# Fitting an antibody to ClpS, side chain by side chain

A leucine sat at the end of a loop on the target, just before the start of a helix, with two antibody loops resting against it. The target was the ATP-dependent Clp protease adapter protein ClpS from Actinomycetes, and the binder was an antibody Fv.

Target sequence: MSESSMPSPAESPVEAPTSGWQTVVHNDPVNLMTYVQWVFESYFGMDPGTAFKKMMQVHHNGRAVVSAGQREQMEKDAQALHAYGLWATIEEEAR

Starting design: VH: QVQLVQSGAEVKKPGASVKVSCKAFGYTFTRSFIHWVRQAPGQGLEWVGWIRAANGITNYAQKFQGRVTMTRDTSISTAYMELSRLRSDDTAVYYCARAIGQYDEFDIWGQGTMVTVSS VL: DIQMTQSPSSVSASVGDRVTIACRASESIYSLVNWYQQRPGKAPQLLIYAASKLHSGVPSRFSGSGSGTDFTLTINSLQPEDFATYYCQQSHRDPLTFGGGTKLEIK

The two are predicted to dock like this:
């Protein structure tokens, strides 16, 4: 079971990565590269260099992590990205 | 055959608005972005903005923010560009062009719509 | 905004000549440039995309090269139908911008 579904308030703090979920955007040939980049700038507030780098990861690697945090927020991020027409999922951080 | 067919030439006075249509044939309209590009007489090409046909999201060049509105009607595969508060330096041929590949390459262009703004 | 500077603004050439047109971006745009031909009174037509990829149906005498900030369009063995104006366009980020154009005229 995921630690994010079972975090105990009494446990010692863990690194942010171990509490976390992440939102992943997957490559979608329907969307222009400049559109994907524009969405990252518009929704996440990424600076142009970061947005371009993330978009290039989607294009070349088929996927890129675009946000990380608690599950509920990652679900909201994925829902927002779906409203923009991007293919997005959430997943637990691997270790 | 894939094509974009635009509405006819317009003559307008300063301060008026113009709405140009761009009807798509021969492909799935909602898979594309429609860009608008204008060309003043004897001048180069100037990007106005795009609309994503699937969901109607737009992005405009800053120069046109507040004066341009792009819309589409997916039931008739048609994109529109409306430019308001016209002035003489808006005189140009207005093209629509589709981008369906990933590099914003405009592989199909409409025939252009001449908009003349004169007093 | 990314400025695209084209040179020369015009060139005179003869049928059979080799012509090279340059386009320079104000910042690195990787290989994200497209090239168009516009004949008088006509809409532009796509020639080259992503710096060097030949669009379907475009004659092989057209080629593109470059990366970063410096790009070229080359026309080998110029034909009568090639007398037109040529534009580069960056596709790195919005707002999309075009070079000022290069008019290719018959000598």
């Amino acid at each position: 079971m995921s630690e994010s579904s079972m975090p105990s308030p009494a446990e010692s703090p863990v690194e942010a990565p171990t509490s976390g979920w992440q939102t992943v955007v997957h490559n979608d040939p329907v969307n222009l590269m400049t559109y994907v980049q524009w969405v990252f700038e518009s929704y996440f507030g990424m600076d142009p260099g970061t947005a371009f780098k993330k978009m290039m990861q989607v294009h070349h690697n088929g996927r890129a992590v675009v946000s990380a945090g608690q599950r509920e927020q990652m679900e909201k991020d994925a829902q927002a990205l779906h409203a923009y027409g991007l293919w997005a999922t959430i997943e637990e951080e691997a270790r | 055959q894939v094509q974009l067919v635009q509405s006819g030439a317009e003559v307008k006075k300063p301060g008026a608005s113009v709405k140009v249509s761009c009807k798509a044939f021969g492909y799935t309209f909602t898979r594309s972005f429609i860009h608008w590009v204008r060309q003043a007489p004897g001048q180069g090409l100037e990007w106005v903005g795009w609309i994503r046909a699937a969901n109607g999201i737009t992005n405009y060049a800053q120069k046109f923010q507040g004066r341009v509105t792009m819309t589409r009607d997916t039931s008739i595969s048609t994109a529109y560009m409306e430019l308001s508060r016209l002035r003489s330096d808006d005189t140009a041929v207005y093209y629509c062009a589709r981008a369906i590949g990933q590099y914003d390459e405009f592989d199909i262009w409409g025939q252009g719509t001449m908009v003349t703004v004169s007093s | 905004d990314i400025q695209m500077t084209q040179s020369p603004s015009s060139v005179s050439a003869s049928v059979g000549d080799r012509v090279t047109i340059a386009c320079r971006a104000s910042e690195s745009i990787y290989s994200l440039v497209n090239w168009y031909q516009q004949r008088p009174g006509k809409a532009p037509q796509l020639l080259i995309y992503a710096a060097s990829k030949l669009h379907s149906g475009v004659p092989s005498r057209f080629s593109g090269s470059g990366s970063g900030t410096d790009f070229t369009l080359t026309i080998n063995s110029l034909q009568p139908e090639d007398f037109a104006t040529y534009y580069c366009q960056q596709s790195h980020r919005d707002p999309l911008t075009f070079g000022g154009g290069t008019k290719l005229e018959i000598k």

That leucine was target L32, not to be confused with the antibody's light-chain L32. Numbering here runs sequentially along each chain and follows no antibody scheme. Each trial began from the best design so far and was compared with it. The structures and binding effects may be plausible, but all were computed and none was measured.

## Trial 1: Heavy-chain I57V

Heavy-chain I57, in CDR-H2, rested against target W38 and Y84. What happened to predicted binding with I57V was that it stayed about level, so isoleucine remained. Valine kept target W38 and exchanged Y84 for M6 and Y35, suggesting that this aromatic patch could accommodate a slightly smaller hydrophobic partner.

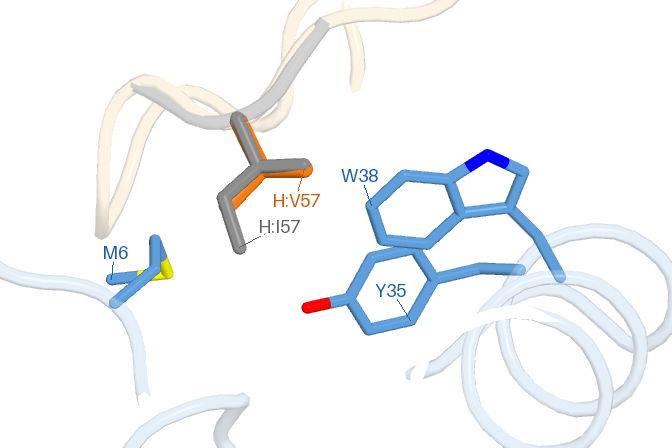
Heavy-chain I57V near target M6, Y35 and W38, with the old binder overlaid on the new pose, the old side chain gray, the new one orange and target residues blue. Dashes in these pictures mark polar contacts in a single prediction; a bond that most other predictions lack is treated as absent in the text.

## Trial 2: Light-chain L96S

Light-chain L96, in CDR-L3, only grazed target T34. When it came to L96S, predicted binding got worse. Serine made no lasting contact with the target. Since leucine had touched so little, its value may have lain in supporting the loops where the two antibody chains meet.

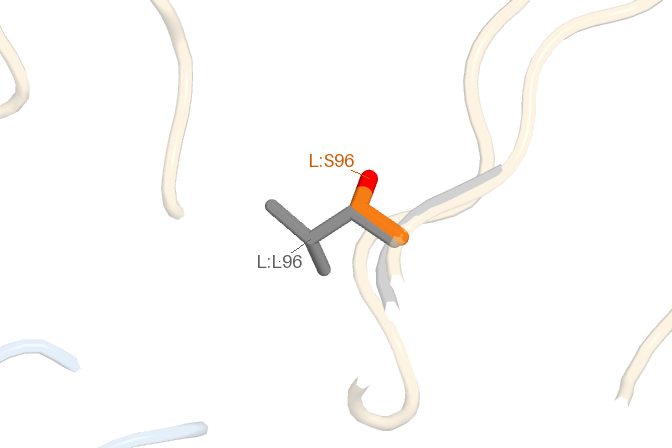
Light-chain L96S, with the old binder overlaid on the new pose and no target residue close enough to draw.

## Trial 3: Heavy-chain N59D/Y103N

Heavy-chain N59, in CDR-H2, lay against target W38, while heavy-chain Y103, in CDR-H3, met target M33. Consider N59D/Y103N, which tended to weaken modelled binding. Aspartate still reached target W38, but the new asparagine left M33 and merely brushed target L32. Either the added charge or the missing ring could have been responsible.

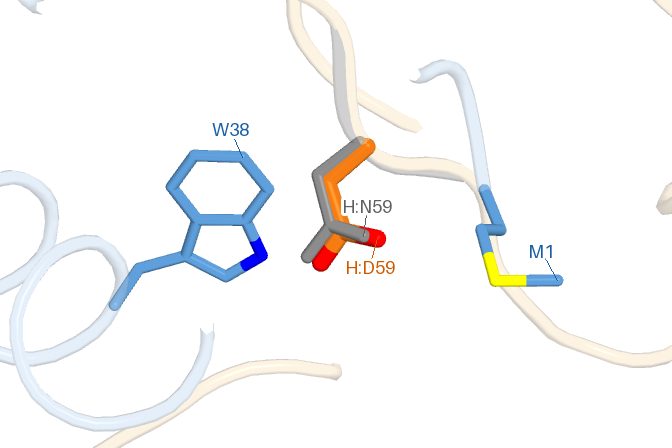
Heavy-chain N59D near target M1 and W38, with the old binder overlaid on the new pose.

## Trial 4: Heavy-chain N55A

Heavy-chain N55, in CDR-H2, formed a hydrogen bond with the backbone of target Y84. Following N55A, the complex showed impaired binding in the prediction. Alanine had no consistent target contact. A methyl group cannot replace an amide as a hydrogen-bond partner, which probably explained the loss.

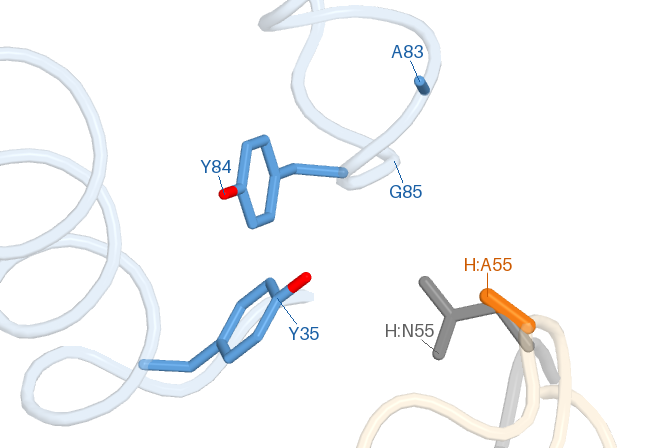
Heavy-chain N55A beside target Y35, A83, Y84 and G85.

## Trial 5: Heavy-chain F33I/light-chain L32F

Heavy-chain F33, in CDR-H1, pressed against target L32 and Y35, and light-chain L32, in CDR-L1, against target F52. Variant F33I/L32F, assessed against the target, gave a large loss in predicted affinity. It could not be placed on ClpS with confidence, so its contacts were unknown. Removing one ring may have left a gap, or adding the other may have caused crowding.

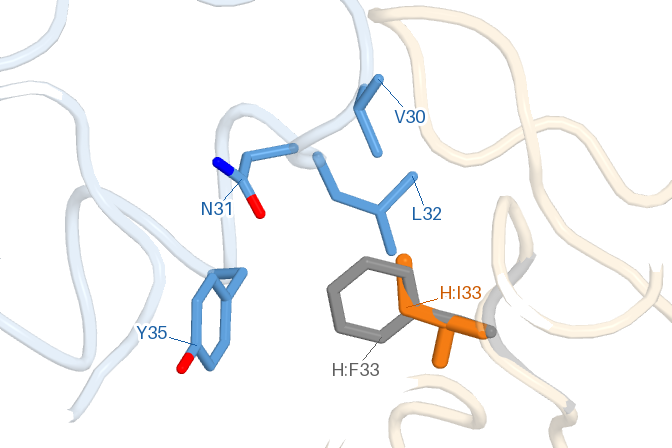
Heavy-chain F33I near target V30, N31, L32 and Y35, with the variant overlaid on the earlier design's pose.

## Trial 6: Light-chain D94L

Light-chain D94, in CDR-L3, scarcely reached target T34. What happened with D94L was that predicted binding went up, and the mutation was carried forward.

Leucine settled against target T34, whose methyl group plausibly suited a hydrophobic neighbour better than a charge that is costly to bury. Elsewhere, heavy-chain Q102 gained hydrogen bonds to target N27 and the D28 backbone, although heavy-chain W50 and A99 eased away from target W38 and L32, respectively.

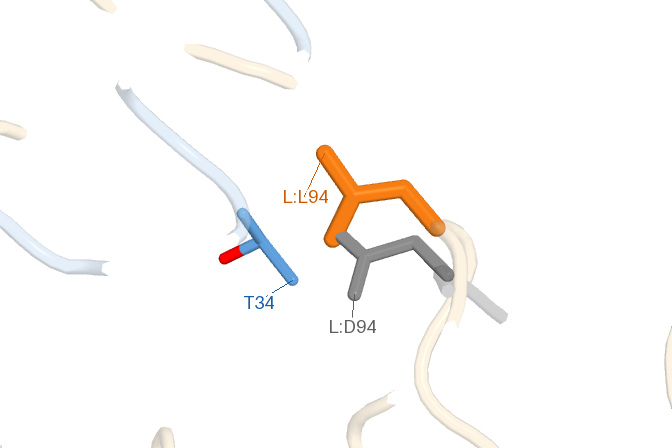
Light-chain D94L beside target T34.

## Trial 7: Light-chain Y30R

Light-chain Y30, in CDR-L1, leaned on target F52. As for Y30R, computed binding stayed about where it was, and tyrosine was retained. Arginine met the same ring, perhaps because its long stem and flat tip offered a comparable surface.

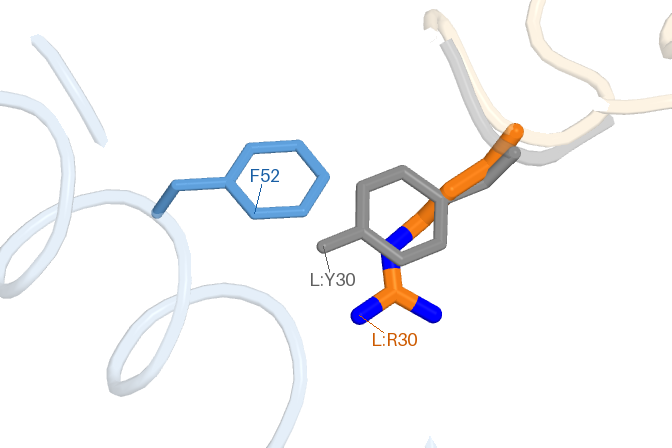
Light-chain Y30R beside target F52.

## Trial 8: Heavy-chain D104S

Heavy-chain D104, in CDR-H3, sat against target L32 and T34 and hydrogen-bonded to the latter. Take D104S, which tended to worsen predicted binding. Serine only skimmed both residues, and heavy-chain Q102 lost its packing against target M33. The shorter side chain apparently could not reach far enough to keep the hydrogen bond.

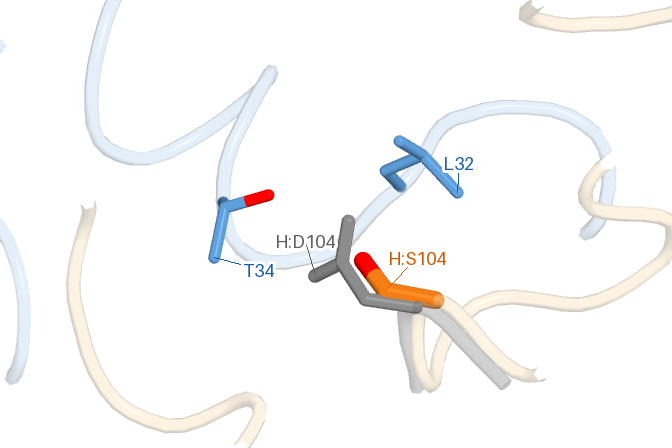
Heavy-chain D104S beside target L32 and T34.

## Trial 9: Heavy-chain Y103F

Heavy-chain Y103 covered target M33 and, in the best design so far, hydrogen-bonded to target H59. Following Y103F, modelled binding was essentially unchanged, so tyrosine stayed. Phenylalanine lacked the hydrogen bond but lay against both residues, suggesting that the hydroxyl was dispensable while the ring remained.

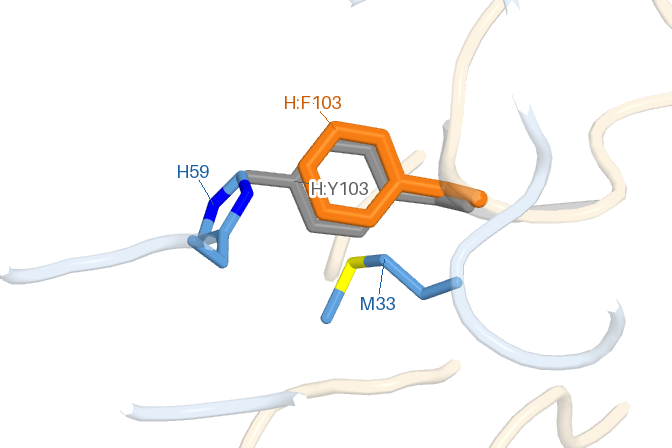
Heavy-chain Y103F beside target M33 and H59.

## Trial 10: Heavy-chain Q102W

Heavy-chain Q102, in CDR-H3, hydrogen-bonded to target N27, H59 and the D28 backbone. It also touched target P29 and M33, sharing a backbone-to-backbone hydrogen bond with M33. Variant Q102W came out with a large loss in predicted affinity.

Tryptophan kept the bond to M33 and contacted target N31, L32, M33, M55 and H59, but the other hydrogen bonds vanished. Its rigid bulk probably disturbed the fit against the target loop, despite all the surface it touched.

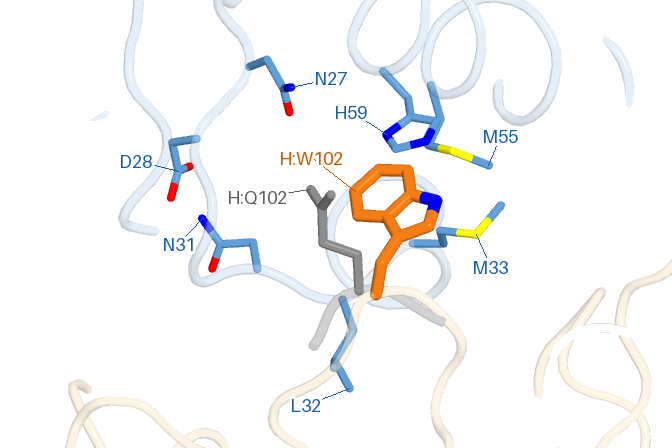
Heavy-chain Q102W among target N27, D28, N31, L32, M33, M55 and H59.

## Trial 11: Heavy-chain F33W/light-chain R93W

Heavy-chain F33 lay across target N31, L32 and Y35, while light-chain R93, in CDR-L3, just brushed target P48. Consider F33W/R93W, which tended to lower computed binding.

The heavy-chain tryptophan added target V30, and the light-chain one met target Q37, P48 and F52. However, heavy-chain I57, Q102 and D104 each gave up an interaction. The larger rings may have shifted the interface, though neither could be blamed alone.

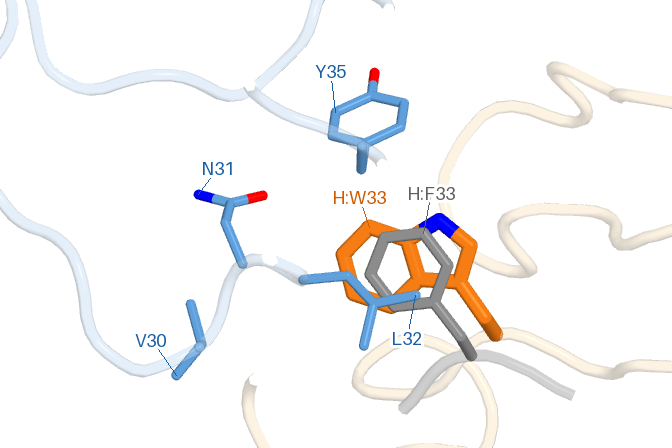
Heavy-chain F33W beside target V30, N31, L32 and Y35.

## Trial 12: Heavy-chain Q102W/light-chain H92A

Heavy-chain Q102 held its network around target N27, D28, M33 and H59, and light-chain H92, in CDR-L3, touched target F52. When it came to Q102W/H92A, predicted binding got worse.

Tryptophan hydrogen-bonded to target H59 and the M33 backbone, but not to N27 or D28. Alanine left target F52 and bonded through its backbone to target Q37. Tryptophan's bulk remained a likely problem, and the contacts did not clearly explain why the loss was milder than with Q102W alone.

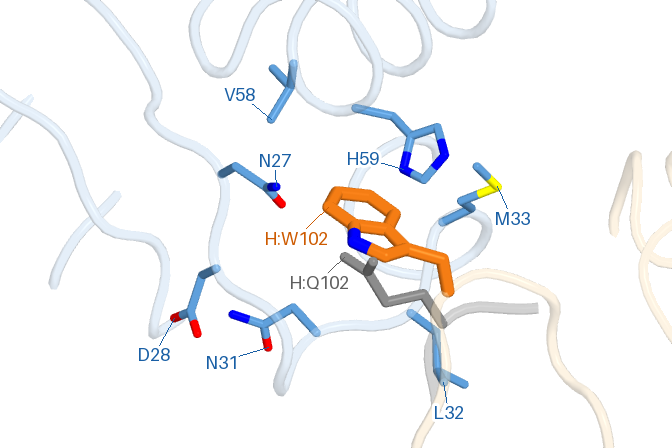
Heavy-chain Q102W among target N27, D28, N31, L32, M33, V58 and H59.

## Trial 13: Heavy-chain Q102I

Here heavy-chain Q102, with its polar links to target N27, D28 and H59, became isoleucine. This mutation tended to leave predicted binding alone and was not adopted.

Isoleucine kept only the packing and backbone hydrogen bond with target M33, and heavy-chain Y103 lost its bond to target H59. Glutamine's polar network therefore seemed replaceable, pointing to size or shape as tryptophan's difficulty.

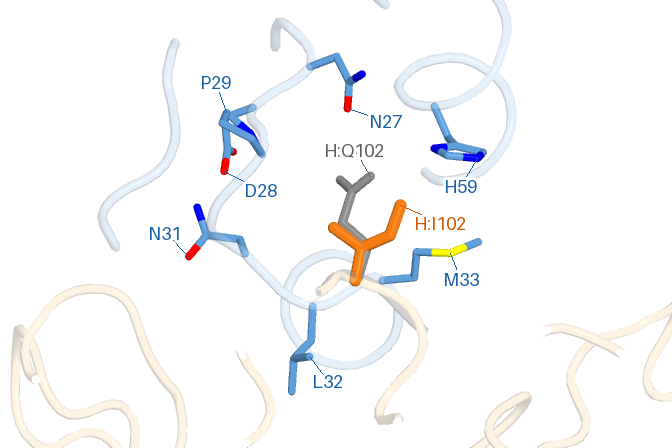
Heavy-chain Q102I among target N27, D28, P29, N31, L32, M33 and H59.

## Trial 14: Heavy-chain A99Y

Heavy-chain A99, in CDR-H3, made only glancing contact with target L32. Following A99Y, the complex showed weaker predicted binding. Tyrosine pressed against that leucine and hydrogen-bonded to the backbone of target V30. Those gains did not explain the result, though a large ring at the base of CDR-H3 may have introduced strain.

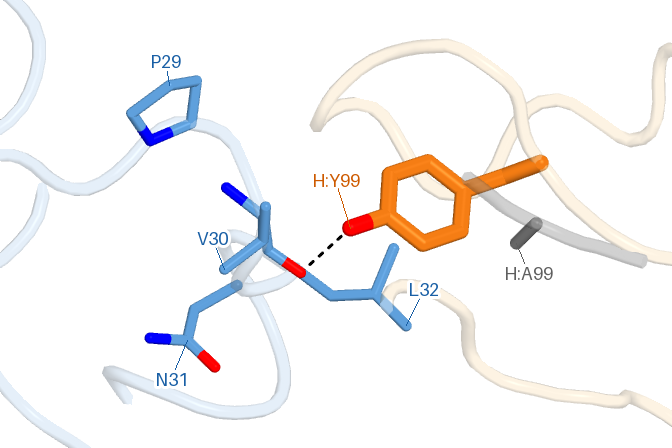
Heavy-chain A99Y beside target P29, V30, N31 and L32.

## Trial 15: Light-chain L32I/L94S

Light-chain L32 rested on target F52, and light-chain L94 on target T34. Variant L32I/L94S registered a loss in computed affinity. Isoleucine kept its partner, whereas serine had no stable target contact. This fitted a preference for a hydrophobic residue beside target T34, although the two mutations were not tested separately.

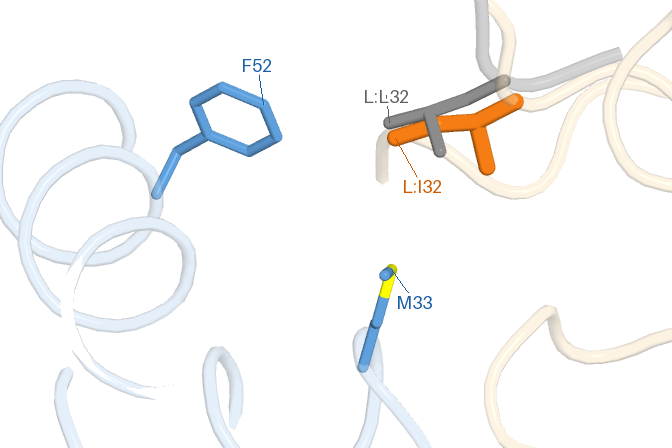
Light-chain L32I beside target M33 and F52.

## Trial 16: Heavy-chain T58V

Heavy-chain T58, in CDR-H2, had no persistent contact with ClpS. What happened to predicted binding with T58V was that it stayed roughly put, and threonine was kept. Valine did not engage the target either, so exchanging these similar shapes probably disturbed little.

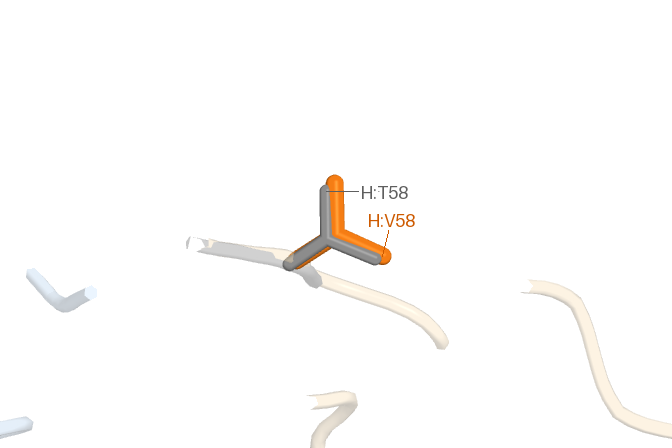
Heavy-chain T58V, with no target residue close enough to draw.

## Trial 17: Heavy-chain F106M

Heavy-chain F106, in CDR-H3, made no sustained contact with the target. When it came to F106M, predicted binding got better, and the mutation joined light-chain D94L in the best design so far.

Methionine also stayed clear of ClpS, but heavy-chain W50 now reached target L32. The effect was presumably indirect, with a more flexible side chain letting its neighbours settle differently.

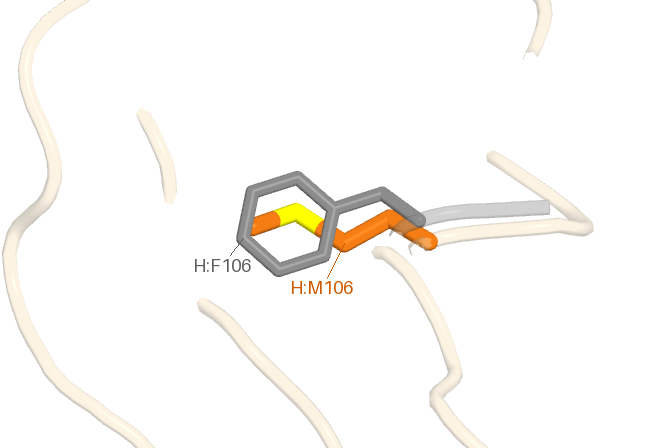
Heavy-chain F106M, with no target residue near enough to show.

## Trial 18: Heavy-chain H35L/A99P

Heavy-chain H35, in CDR-H1, and heavy-chain A99 both lightly touched target L32. Consider H35L/A99P, which tended to improve predicted binding. Both mutations were kept.

Proline nestled against target L32, while the new leucine had no regular target contact. Heavy-chain R31 now met target V30, and heavy-chain W50 and Q102 gained hydrogen bonds to target T34 and the N31 backbone, respectively. Compact, rigid proline may have steadied CDR-H3, or leucine may have improved the packing nearby, but the credit belonged to the pair.

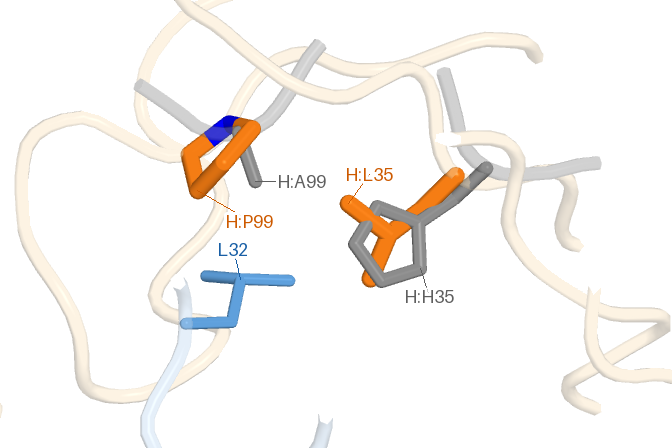
Heavy-chain H35L/A99P beside target L32.

## The best design and what ClpS wanted

The best design overall combined light-chain D94L with heavy-chain H35L/A99P/F106M. Its predicted binding was far better than that of the start, and its interface was modelled with confidence.

Final design: VH: QVQLVQSGAEVKKPGASVKVSCKAFGYTFTRSFILWVRQAPGQGLEWVGWIRAANGITNYAQKFQGRVTMTRDTSISTAYMELSRLRSDDTAVYYCARPIGQYDEMDIWGQGTMVTVSS VL: DIQMTQSPSSVSASVGDRVTIACRASESIYSLVNWYQQRPGKAPQLLIYAASKLHSGVPSRFSGSGSGTDFTLTINSLQPEDFATYYCQQSHRLPLTFGGGTKLEIK

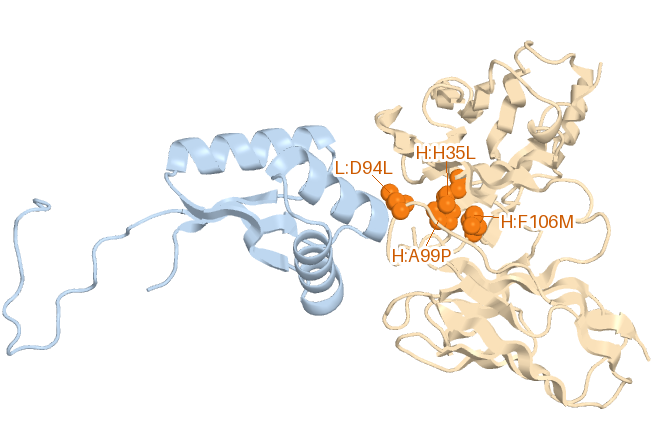
The whole final complex, with the target pale blue, the binder pale orange and the side chains that differ from the start as orange spheres.

The predictions favored a close fit around the target stretch from N31 to Y35. Heavy-chain F33, W50 and P99 surrounded target L32 with two aromatic side chains and a compact one. Target T34 suited a mixed setting, with hydrogen bonds from heavy-chain D104 and W50 and a hydrophobic neighbour at light-chain position 94. Target M33 was best served by a medium-sized residue at heavy-chain position 102, bonding through its backbone, and probably by a ring at 103.

Toward the edges, the predictions favored keeping heavy-chain N55 as a partner for the target Y84 backbone, while tolerating valine at heavy-chain position 57 and arginine at light-chain position 30. They also preferred light-chain L96 and heavy-chain M106, hydrophobic residues with little or no direct target contact.

The changes to avoid, by these predictions, were large rings at heavy-chain positions 99 and 102 and the trimming of heavy-chain N55, heavy-chain D104 or light-chain L96. Replacing heavy-chain F33 also looked risky, although it was only tried alongside other mutations. On this surface, a side chain's fit seemed to matter more than how many residues it touched.